The target is the crossover junction endodeoxyribonuclease RusA from an unclassified member of the Caudoviricetes.

Target sequence: MSSYKFTLPYPPSINGYWRTFRNRQIISKRGRDYVKSVGSEMLSLGLHSENIDYPVNFRMVINPPTLRSYDVDNFTKGVFDALSKCGFWVDDSQVQKLTVIKGEKVKGGNVEIVVDKSDF

Starting antibody Fv, with heavy (HC) and light (LC) chains each numbered sequentially: VH: EVQLVQSGAEVKKPGASVKVSCKASGYTFTEYAIHWVRQAPGQGLEWIGGIIVHNGKTKYRRKFQGRVTMTADTSTSTVYMELSSLRSEDTAVYYCTRWQSDEPGELKQYWGQGTLVTVSS VL: DVQVTQSPSSLSASVGDRVTITCRSSQSLSRGDIFTYLSWYLHKPGKAPQLLIYGGSNRASGVPDRFSGSGSGTDFTLTISSLQPEDFATYYCLQLLNTPWTFGQGTKVEIK

The predicted pose of the binder on its target:
């Protein structure tokens, strides 16, 4: 079975990733910087051109940079958008199962990701 | 220090095979992909293919499909590129390379020293 | 496959000149409005290629300020603002949008 394991930088929260301009959601500067970081990381892994087009299961462990309280579901959309923009997959609608787990504090923070082909 | 050290120059006859090694050190071998690029005399750069070390997945340029095999040996931190059914136009310097993102907006590359493969009658 | 074509194939210039090289892609190298899969390399005989620009416009670590990249979509430009003796080399663009990754045919910059 094909399996992808990799670590990405800690994403901005959903409120930090997007902003509203003239009744539209657009990517913020923090969101743009995150996409660039993900793109560089995925390029170094050789994964930016995978263009996965089949259903997947997605697992993410969030390792926050501080002990501040956070909602486990605030970081997924930013990661999904960055992975779509860098070309890892065609579209995040391919995700059939999503598992997100709070991890431990890590300096600078990160997210640990596993992507498997879904039997679905 | 990150280093990629390639095997030495090779002289081959048409129809033979060559296997070039690329030994990595100074980093966690399984965390990066390794790509191969060549330059024939008087020609431009040409991407041959790459290997994702942690799962052994490969991608090859179509013109090399069926003639090239890339493998990784994690026990020796070494990637191999084998090219079969050699032709005179395969005479080139072959490079292995690895990319690294150190910080947002920064990218480094590490290159092997190159391996000259000469195919002559 | 994605093809990239450079112009000119060669040029002659003097130290201090401003040099401009273009790269045109058969399809857009932008994914979204942020990320661009176009890189520029410098290559001298006997040496490994050197990355100059990635993401269309970002200088690689250790690359001098005189090198800049611009453009988006299908049209890209590498500019050397004041040519130095060490800049006489062959320059390549590389598309990284989709495999096979393809280099342009190269632009040789020669001393006048």
């Amino acid at each position: 079975m094909s399996s992808y394991k990799f670590t990405l930088p800690y994403p901005p929260s959903i409120n930090g990733y997007w902003r509203t301009f003239r009744n539209r959601q657009i990517i913020s500067k923090r969101g743009r910087d995150y996409v660039k970081s993900v793109g560089s990381e995925m390029l170094s892994l050789g994964l930016h051109s995978e263009n996965i087009d089949y259903p997947v299961n997605f697992r993410m462990v969030i390792n926050p940079p501080t002990l501040r309280s956070y909602d486990v579901d605030n970081f997924t959309k930013g990661v999904f958008d960055a992975l779509s923009k860098c070309g890892f997959w065609v579209d995040d609608s391919q995700v059939q199962k999503l598992t997100v787990i709070k991890g431990e504090k890590v300096k600078g923070g990160n997210v640990e990701i596993v992507v498997d082909k879904s039997d679905f | 220090e990150v280093q990629l050290v390639q095997s030495g120059a090779e002289v081959k006859k048409p129809g033979a095979s060559v296997k070039v090694s690329c030994k990595a050190s100074g980093y966690t071998f399984t965390e990066y992909a390794i790509h191969w690029v060549r330059q024939a005399p008087g020609q431009g750069l040409e991407w041959i293919g790459g290997i994702i070390v942690h799962n052994g997945k490969t991608k090859y340029r179509r013109k090399f499909q069926g003639r090239v095999t890339m493998t990784a040996d994690t026990s020796t931190s070494t990637v191999y590129m084998e090219l079969s059914s050699l032709r005179s136009e395969d005479t080139a310097v072959y490079y292995c390379t690895r990319w690294q993102s150190d910080e947002p907006g920064e990218l480094k590359q590490y290159w092997g020293q190159g391996t000259l493969v000469t195919v002559s009658s | 496959d994605v093809q990239v074509t450079q112009s000119p194939s060669s040029l002659s210039a003097s130290v201090g000149d401003r040099v401009t090289i273009t790269c045109r892609s058969s399809q857009s190298l932008s994914r979204g409005d942020i990320f661009t899969y176009l890189s520029w390399y410098l290559h001298k005989p006997g040496k490994a290629p050197q990355l100059l620009i990635y993401g269309g416009s970002n200088r690689a670590s250790g690359v001098p300020d005189r090198f800049s990249g611009s453009g988006s979509g299908t049209d890209f430009t590498l500019t050397i603002s004041s040519l130095q003796p060490e800049d006489f080399a062959t320059y390549y663009c590389l598309q990284l949008l989709n495999t096979p990754w393809t280099f342009g045919q190269g632009t040789k910059v020669e001393i006048k």

All structures here are computed rather than measured, as is every verdict on whether binding strengthens, weakens or holds.

The first design carries LC N58D and is a better predicted binder than the starting antibody. The asparagine, in CDR-L2, has no lasting contact with the target, whereas the aspartate forms a salt bridge with target K36, and LC I34 stops resting against that lysine. The two side chains are nearly the same size, so the gain probably comes from placing a negative charge within reach of a positive one. This design becomes the incumbent, the best so far and the base for further substitutions.

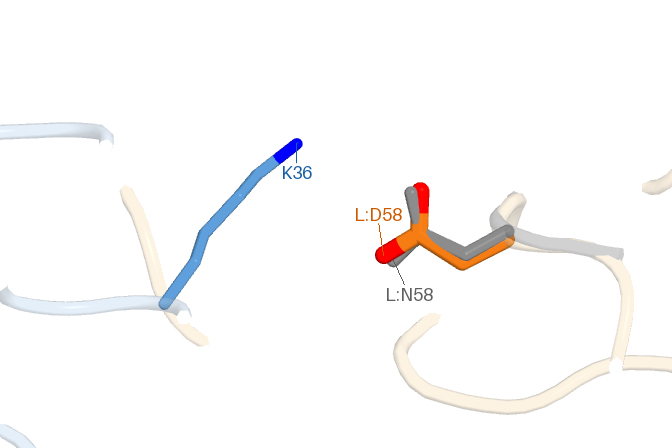
LC N58D with target K36, showing the old side chain in gray, the new one in orange and the target residue in blue. The close-ups each come from a single predicted structure, whose polar contacts are dashed; the discussion ignores those that don't recur across predictions.

LC Y54F leaves predicted binding about the same. This framework residue only grazes target S40, whether or not its ring carries a hydroxyl group, which suggests that the hydroxyl adds little to recognition. The incumbent keeps its tyrosine.

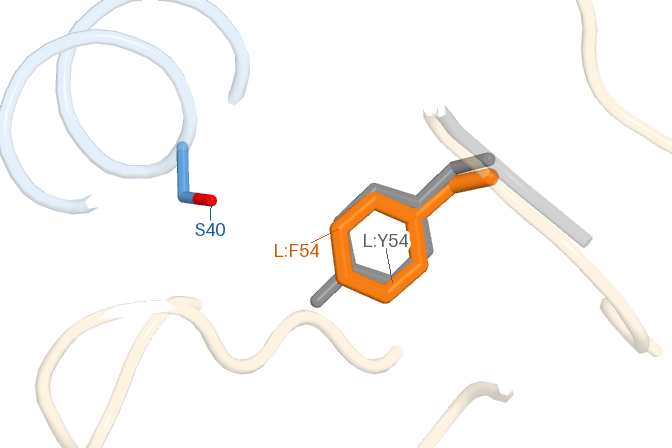
The LC Y54F substitution beside target S40.

With LC I34Y, the design is an equally good predicted binder, or nearly so. Isoleucine at this CDR-L1 position lies against target I27, R32, V35 and K85, and tyrosine meets the same residues. The patch offers aliphatic side chains and the hydrocarbon stems of arginine and lysine, and it appears to accommodate an aromatic ring without rewarding it. The substitution is not kept.

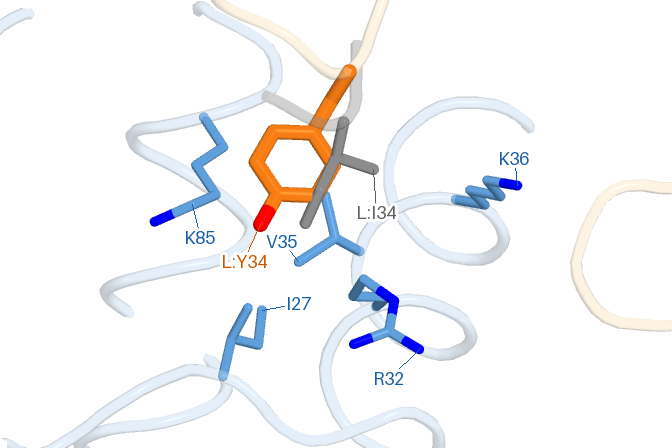
LC I34Y among target I27, R32, V35, K36 and K85.

LC G32A gives a better predicted binder. The glycine in CDR-L1 makes no consistent contact, while alanine, with its added methyl group, settles against target K85. Hydrogen bonds also appear elsewhere: HC H54 reaches the backbone of target K5, HC N55 the backbone of target S3, and LC R31 target S49. The salt bridge from LC D58 to target K36 is missing in this model. The benefit may come from the new packing, or from alanine restricting a loop that glycine leaves flexible. The design, now carrying LC G32A/N58D, takes over as incumbent.

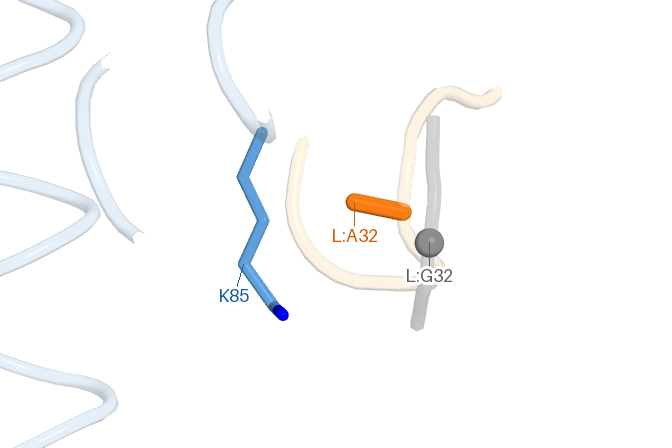
LC G32A next to target K85.

The design with LC I34L is a far poorer predicted binder. In the incumbent, the isoleucine touches target V35, K36 and K85, and leucine exchanges the contact with target K36 for one with target R32. Farther away, LC L96 comes to lie against target L43, and the main-chain hydrogen bond between HC A33 and target S44 disappears. So modest a local change hardly explains so large a drop, although the lost hydrogen bond may signal a shift in how the antibody sits. The incumbent stands.

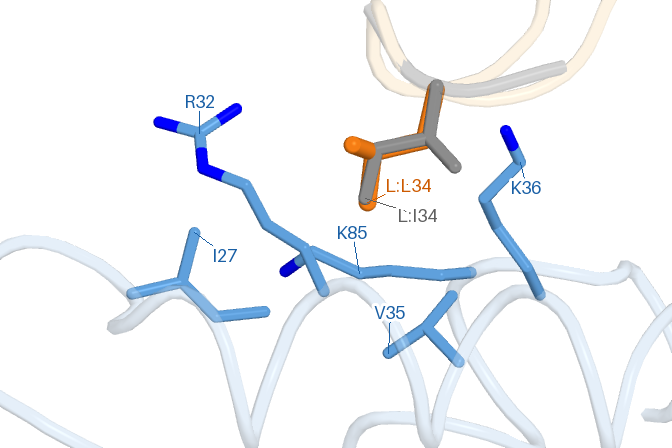
LC I34L shown with target I27, R32, V35, K36 and K85.

Combining HC H54I/K59D/G105A with LC N98D makes a much poorer predicted binder. In CDR-H2, HC H54 hydrogen-bonds to the backbone of target S3 and K5 and leans on target Y4. Isoleucine has no polar side-chain atoms and retains only packing against target K5. HC K59D removes a salt bridge with target E50 and puts a negative charge in its place. The other substitutions concern glancing contacts, with HC A105 brushing target S37 and LC D98 brushing target S49. The CDR-H2 losses are the likeliest cause, but no single substitution is isolated, and none is carried forward.

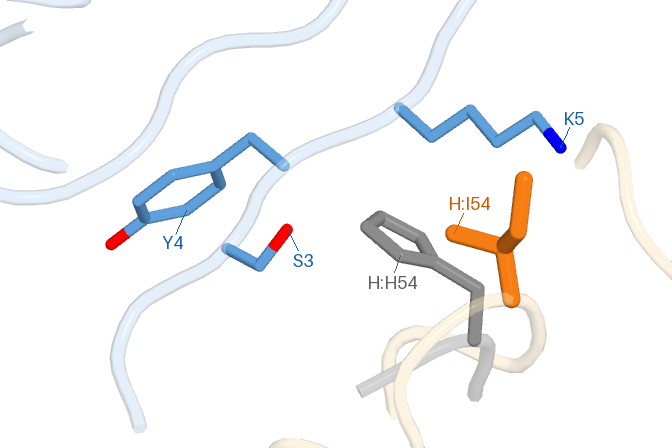
HC H54I with target S3, Y4 and K5.

HC N55H/K59Q/W99G together with LC W101H also yields a far poorer predicted binder. HC W99, in CDR-H3, covers target L43 and S44 on a helix, and glycine leaves only a faint contact with the serine. In CDR-L3, the smaller LC H101 fails to maintain the tryptophan's contact with target H48. Neutral HC Q59 gives up the salt bridge with target E50, while HC H55 rests against target S2 and Y4 in place of the asparagine's hydrogen bond to the backbone of target S3.

Other residues respond as well. HC K57 loses its hydrogen bond to target Y4, HC S101 leaves target S40 and HC L107 leaves target L43, although HC D102 now packs against and hydrogen-bonds to target S40. Removing two large rings and a charge pair plausibly undermines the center of the interface, but their shares cannot be separated. The incumbent is unchanged.

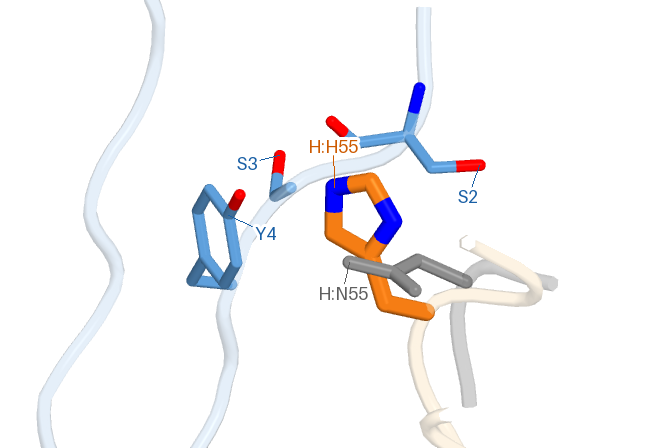
HC N55H alongside target S2, S3 and Y4.

The next design, HC K59Y/Q100L/S101Y with LC W101F, is a much poorer predicted binder than the incumbent. HC Y59 offers target E50 a neutral hydrogen bond where lysine forms a salt bridge. HC S101 lies against target S40 and E41, whereas the tyrosine covers target S40 and L43 and hydrogen-bonds through its backbone to target S44. Meanwhile HC W99 loses target L43 and S44, and HC L107 loses target L43. HC L100 skims target S44 as the glutamine does, and LC F101 preserves the contact with target H48. One reading is that the bulky HC Y101 displaces residues that already fit the helix, though this design cannot prove it. All four substitutions are dropped.

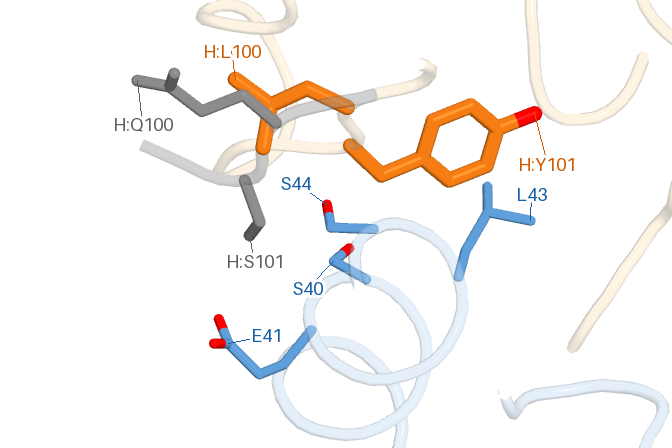
HC Q100L/S101Y with target S40, E41, L43 and S44.

LC T99S makes no appreciable difference to predicted binding. Neither threonine nor serine at this CDR-L3 position engages the target steadily, so the deleted methyl group seems to have no role at the interface. The threonine stays.

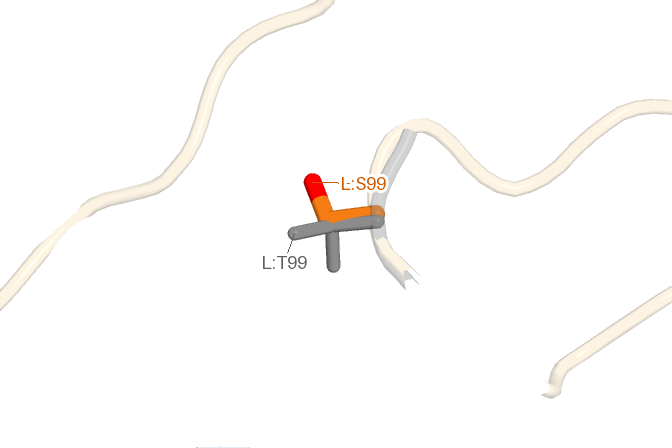
LC T99S, with no target residue near enough to be drawn.

After HC Y32L, predicted binding is again on a par with the incumbent's. The CDR-H1 tyrosine rests on target S44, while leucine makes only light contact with target S44 and L45. That loosening has little apparent cost, suggesting that the ring is a minor contributor. The substitution is set aside.

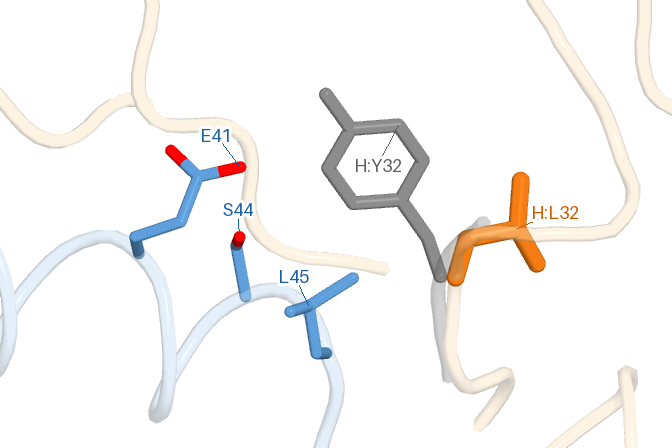
HC Y32L near target E41, S44 and L45.

A design bearing HC H54Y/K57L and LC N98K/W101Y proves a far poorer predicted binder. HC Y54 lies against target L45 and L47, abandoning the histidine's hydrogen bonds to the backbone of target S3 and K5. HC L57 still touches target Y4 but cannot reproduce the lysine's hydrogen bond to it or its salt bridge with target E50. LC Y101 trades packing against target H48 for a hydrogen bond to target S49, and LC K98 remains as peripheral as the asparagine.

HC N55 also loses its bond to target S3, and HC W99 comes away from target L43 and S44. New contacts do form, between HC Q100 and target L43, and from LC R31 and LC Y37 to the backbone of target S84 and C86 respectively. They apparently cannot offset the combined disruption of the CDR-H2 polar network and the helix packing. The incumbent remains.

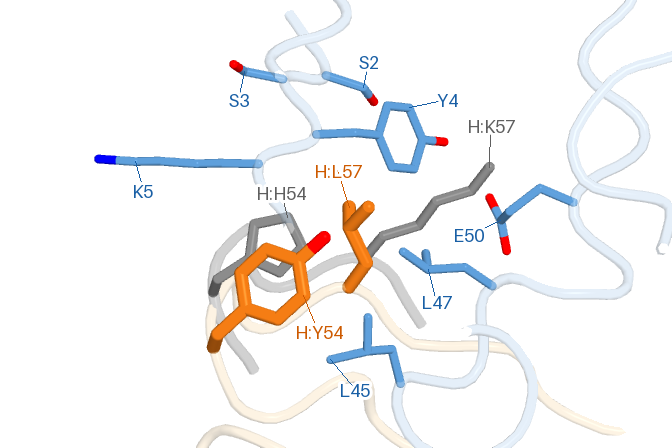
HC H54Y/K57L with target S2, S3, Y4, K5, L45, L47 and E50.

HC I52R produces a comparable predicted binder. Arginine keeps the isoleucine's packing against target G46 and L47, and adds a hydrogen bond to the backbone of target G46 and a salt bridge with target E50. Within the same CDR-H2 loop, however, HC H54 loses its packing on target Y4 and its bond to target K5, and HC N55 loses its bond to target S3. Gains and losses seem to cancel, and the isoleucine is retained.

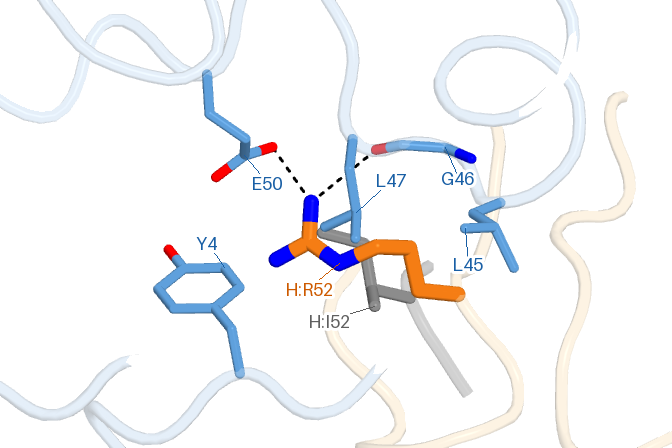
HC I52R amid target Y4, L45, G46, L47 and E50.

Introducing HC I34T/E103P with LC L29V/I34L gives a better predicted binder. Only LC position 34 has steady target contacts, and leucine again meets target R32, V35 and K85 where isoleucine meets target V35, K36 and K85. Elsewhere, HC S101 gains a hydrogen bond to target S40, and LC W101 parts from target H48.

Because LC I34L alone gives a far poorer predicted binder, the improvement appears to depend on one or more of its companions. They may act through loop shape, with proline, for example, restricting the CDR-H3 backbone, but the contacts do not settle the matter. All four substitutions pass into the new incumbent.

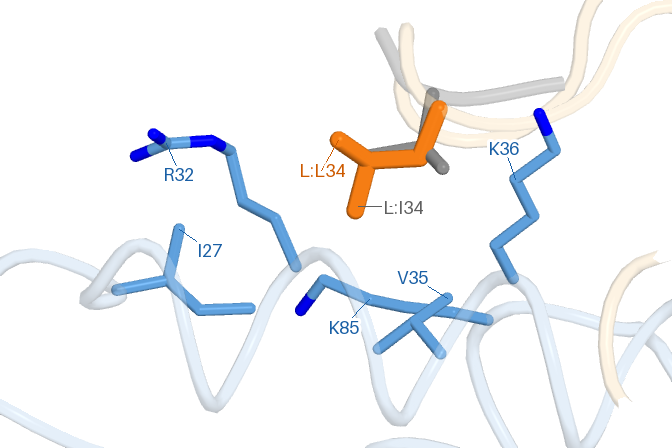
LC I34L in this combined design, with target I27, R32, V35, K36 and K85.

With LC G56A, predicted binding is essentially unchanged. Neither residue at this CDR-L2 position holds a contact with the target, and new packing between LC L96 and target L43 brings no evident advantage. Unlike the methyl group of LC A32, this one finds no target surface to meet. The incumbent keeps its glycine.

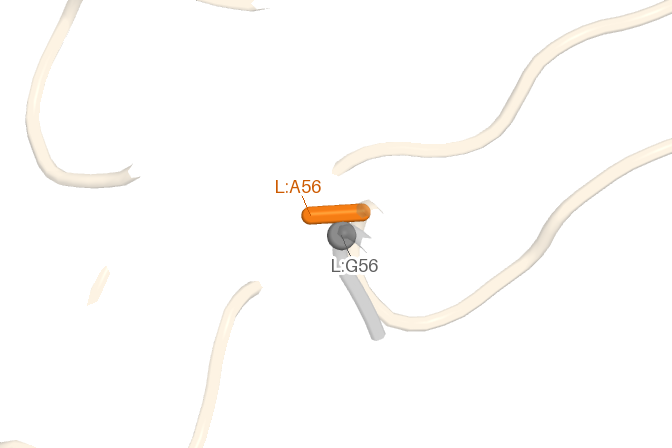
LC G56A, with no target residue within drawing distance.

HC G105N results in a poorer predicted binder. The backbone of this CDR-H3 glycine hydrogen-bonds to target S40, whereas asparagine bonds to target S37. HC S101 also loses its hydrogen bond to target S40, and LC Y37 lifts off target L43. In exchange, the HC S101 backbone bonds to target S44, LC Y37 bonds to the backbone of target C86, and LC W101 meets target L43. Glycine probably permits a close approach to target S40 that asparagine disturbs. The substitution is not adopted.

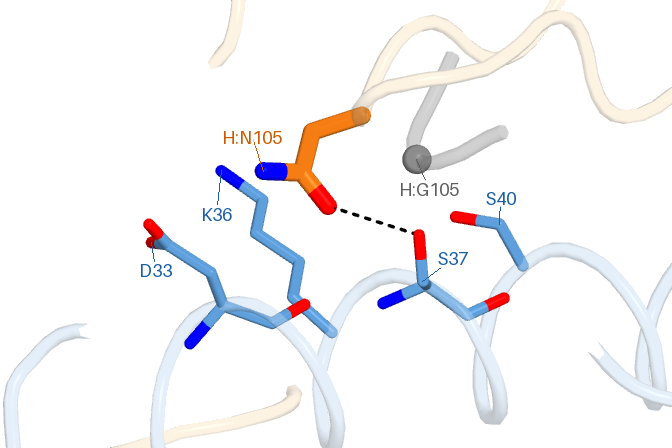
HC G105N with target D33, K36, S37 and S40.

The best design overall is therefore the incumbent carrying HC I34T/E103P and LC L29V/G32A/I34L/N58D. It is a far better predicted binder than the starting antibody, and its interface is modelled with confidence.

Final sequence: VH: EVQLVQSGAEVKKPGASVKVSCKASGYTFTEYATHWVRQAPGQGLEWIGGIIVHNGKTKYRRKFQGRVTMTADTSTSTVYMELSSLRSEDTAVYYCTRWQSDPPGELKQYWGQGTLVTVSS VL: DVQVTQSPSSLSASVGDRVTITCRSSQSVSRADLFTYLSWYLHKPGKAPQLLIYGGSDRASGVPDRFSGSGSGTDFTLTISSLQPEDFATYYCLQLLNTPWTFGQGTKVEIK

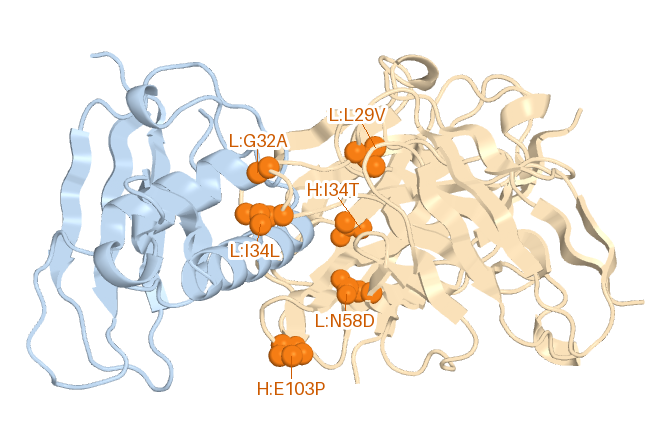
The whole final complex, with the target in pale blue, the antibody in pale orange and the side chains that differ from the start as orange spheres.

The predictions favor a binder that covers the target helix around S40, L43 and S44 with large nonpolar side chains at HC W99, HC L107 and LC Y37. Small residues suit HC S101 and HC G105, which hydrogen-bond to target S40. Backbone hydrogen bonds complete this core, from HC A33 to target S44 and from LC L96 and LC L97 to target H48 and S49.

Beside the core, the models favor a polar CDR-H2, with HC H54 and HC N55 bonding to the target's N-terminal backbone and positive charges at HC K57 and HC K59 facing target E50. On the light chain, the individually supported gains are an acid at LC 58, opposite target K36, and an alanine at LC 32, against target K85. LC 34 accepts a hydrophobic or aromatic side chain near target V35, although leucine is favored only in combination with other substitutions.

The predictions disfavor combinations that strip CDR-H2 of its charges and hydrogen bonds or that remove or dislodge HC W99, as well as asparagine at HC 105. A new contact is not enough to improve predicted binding, and has to be weighed against the contacts it displaces.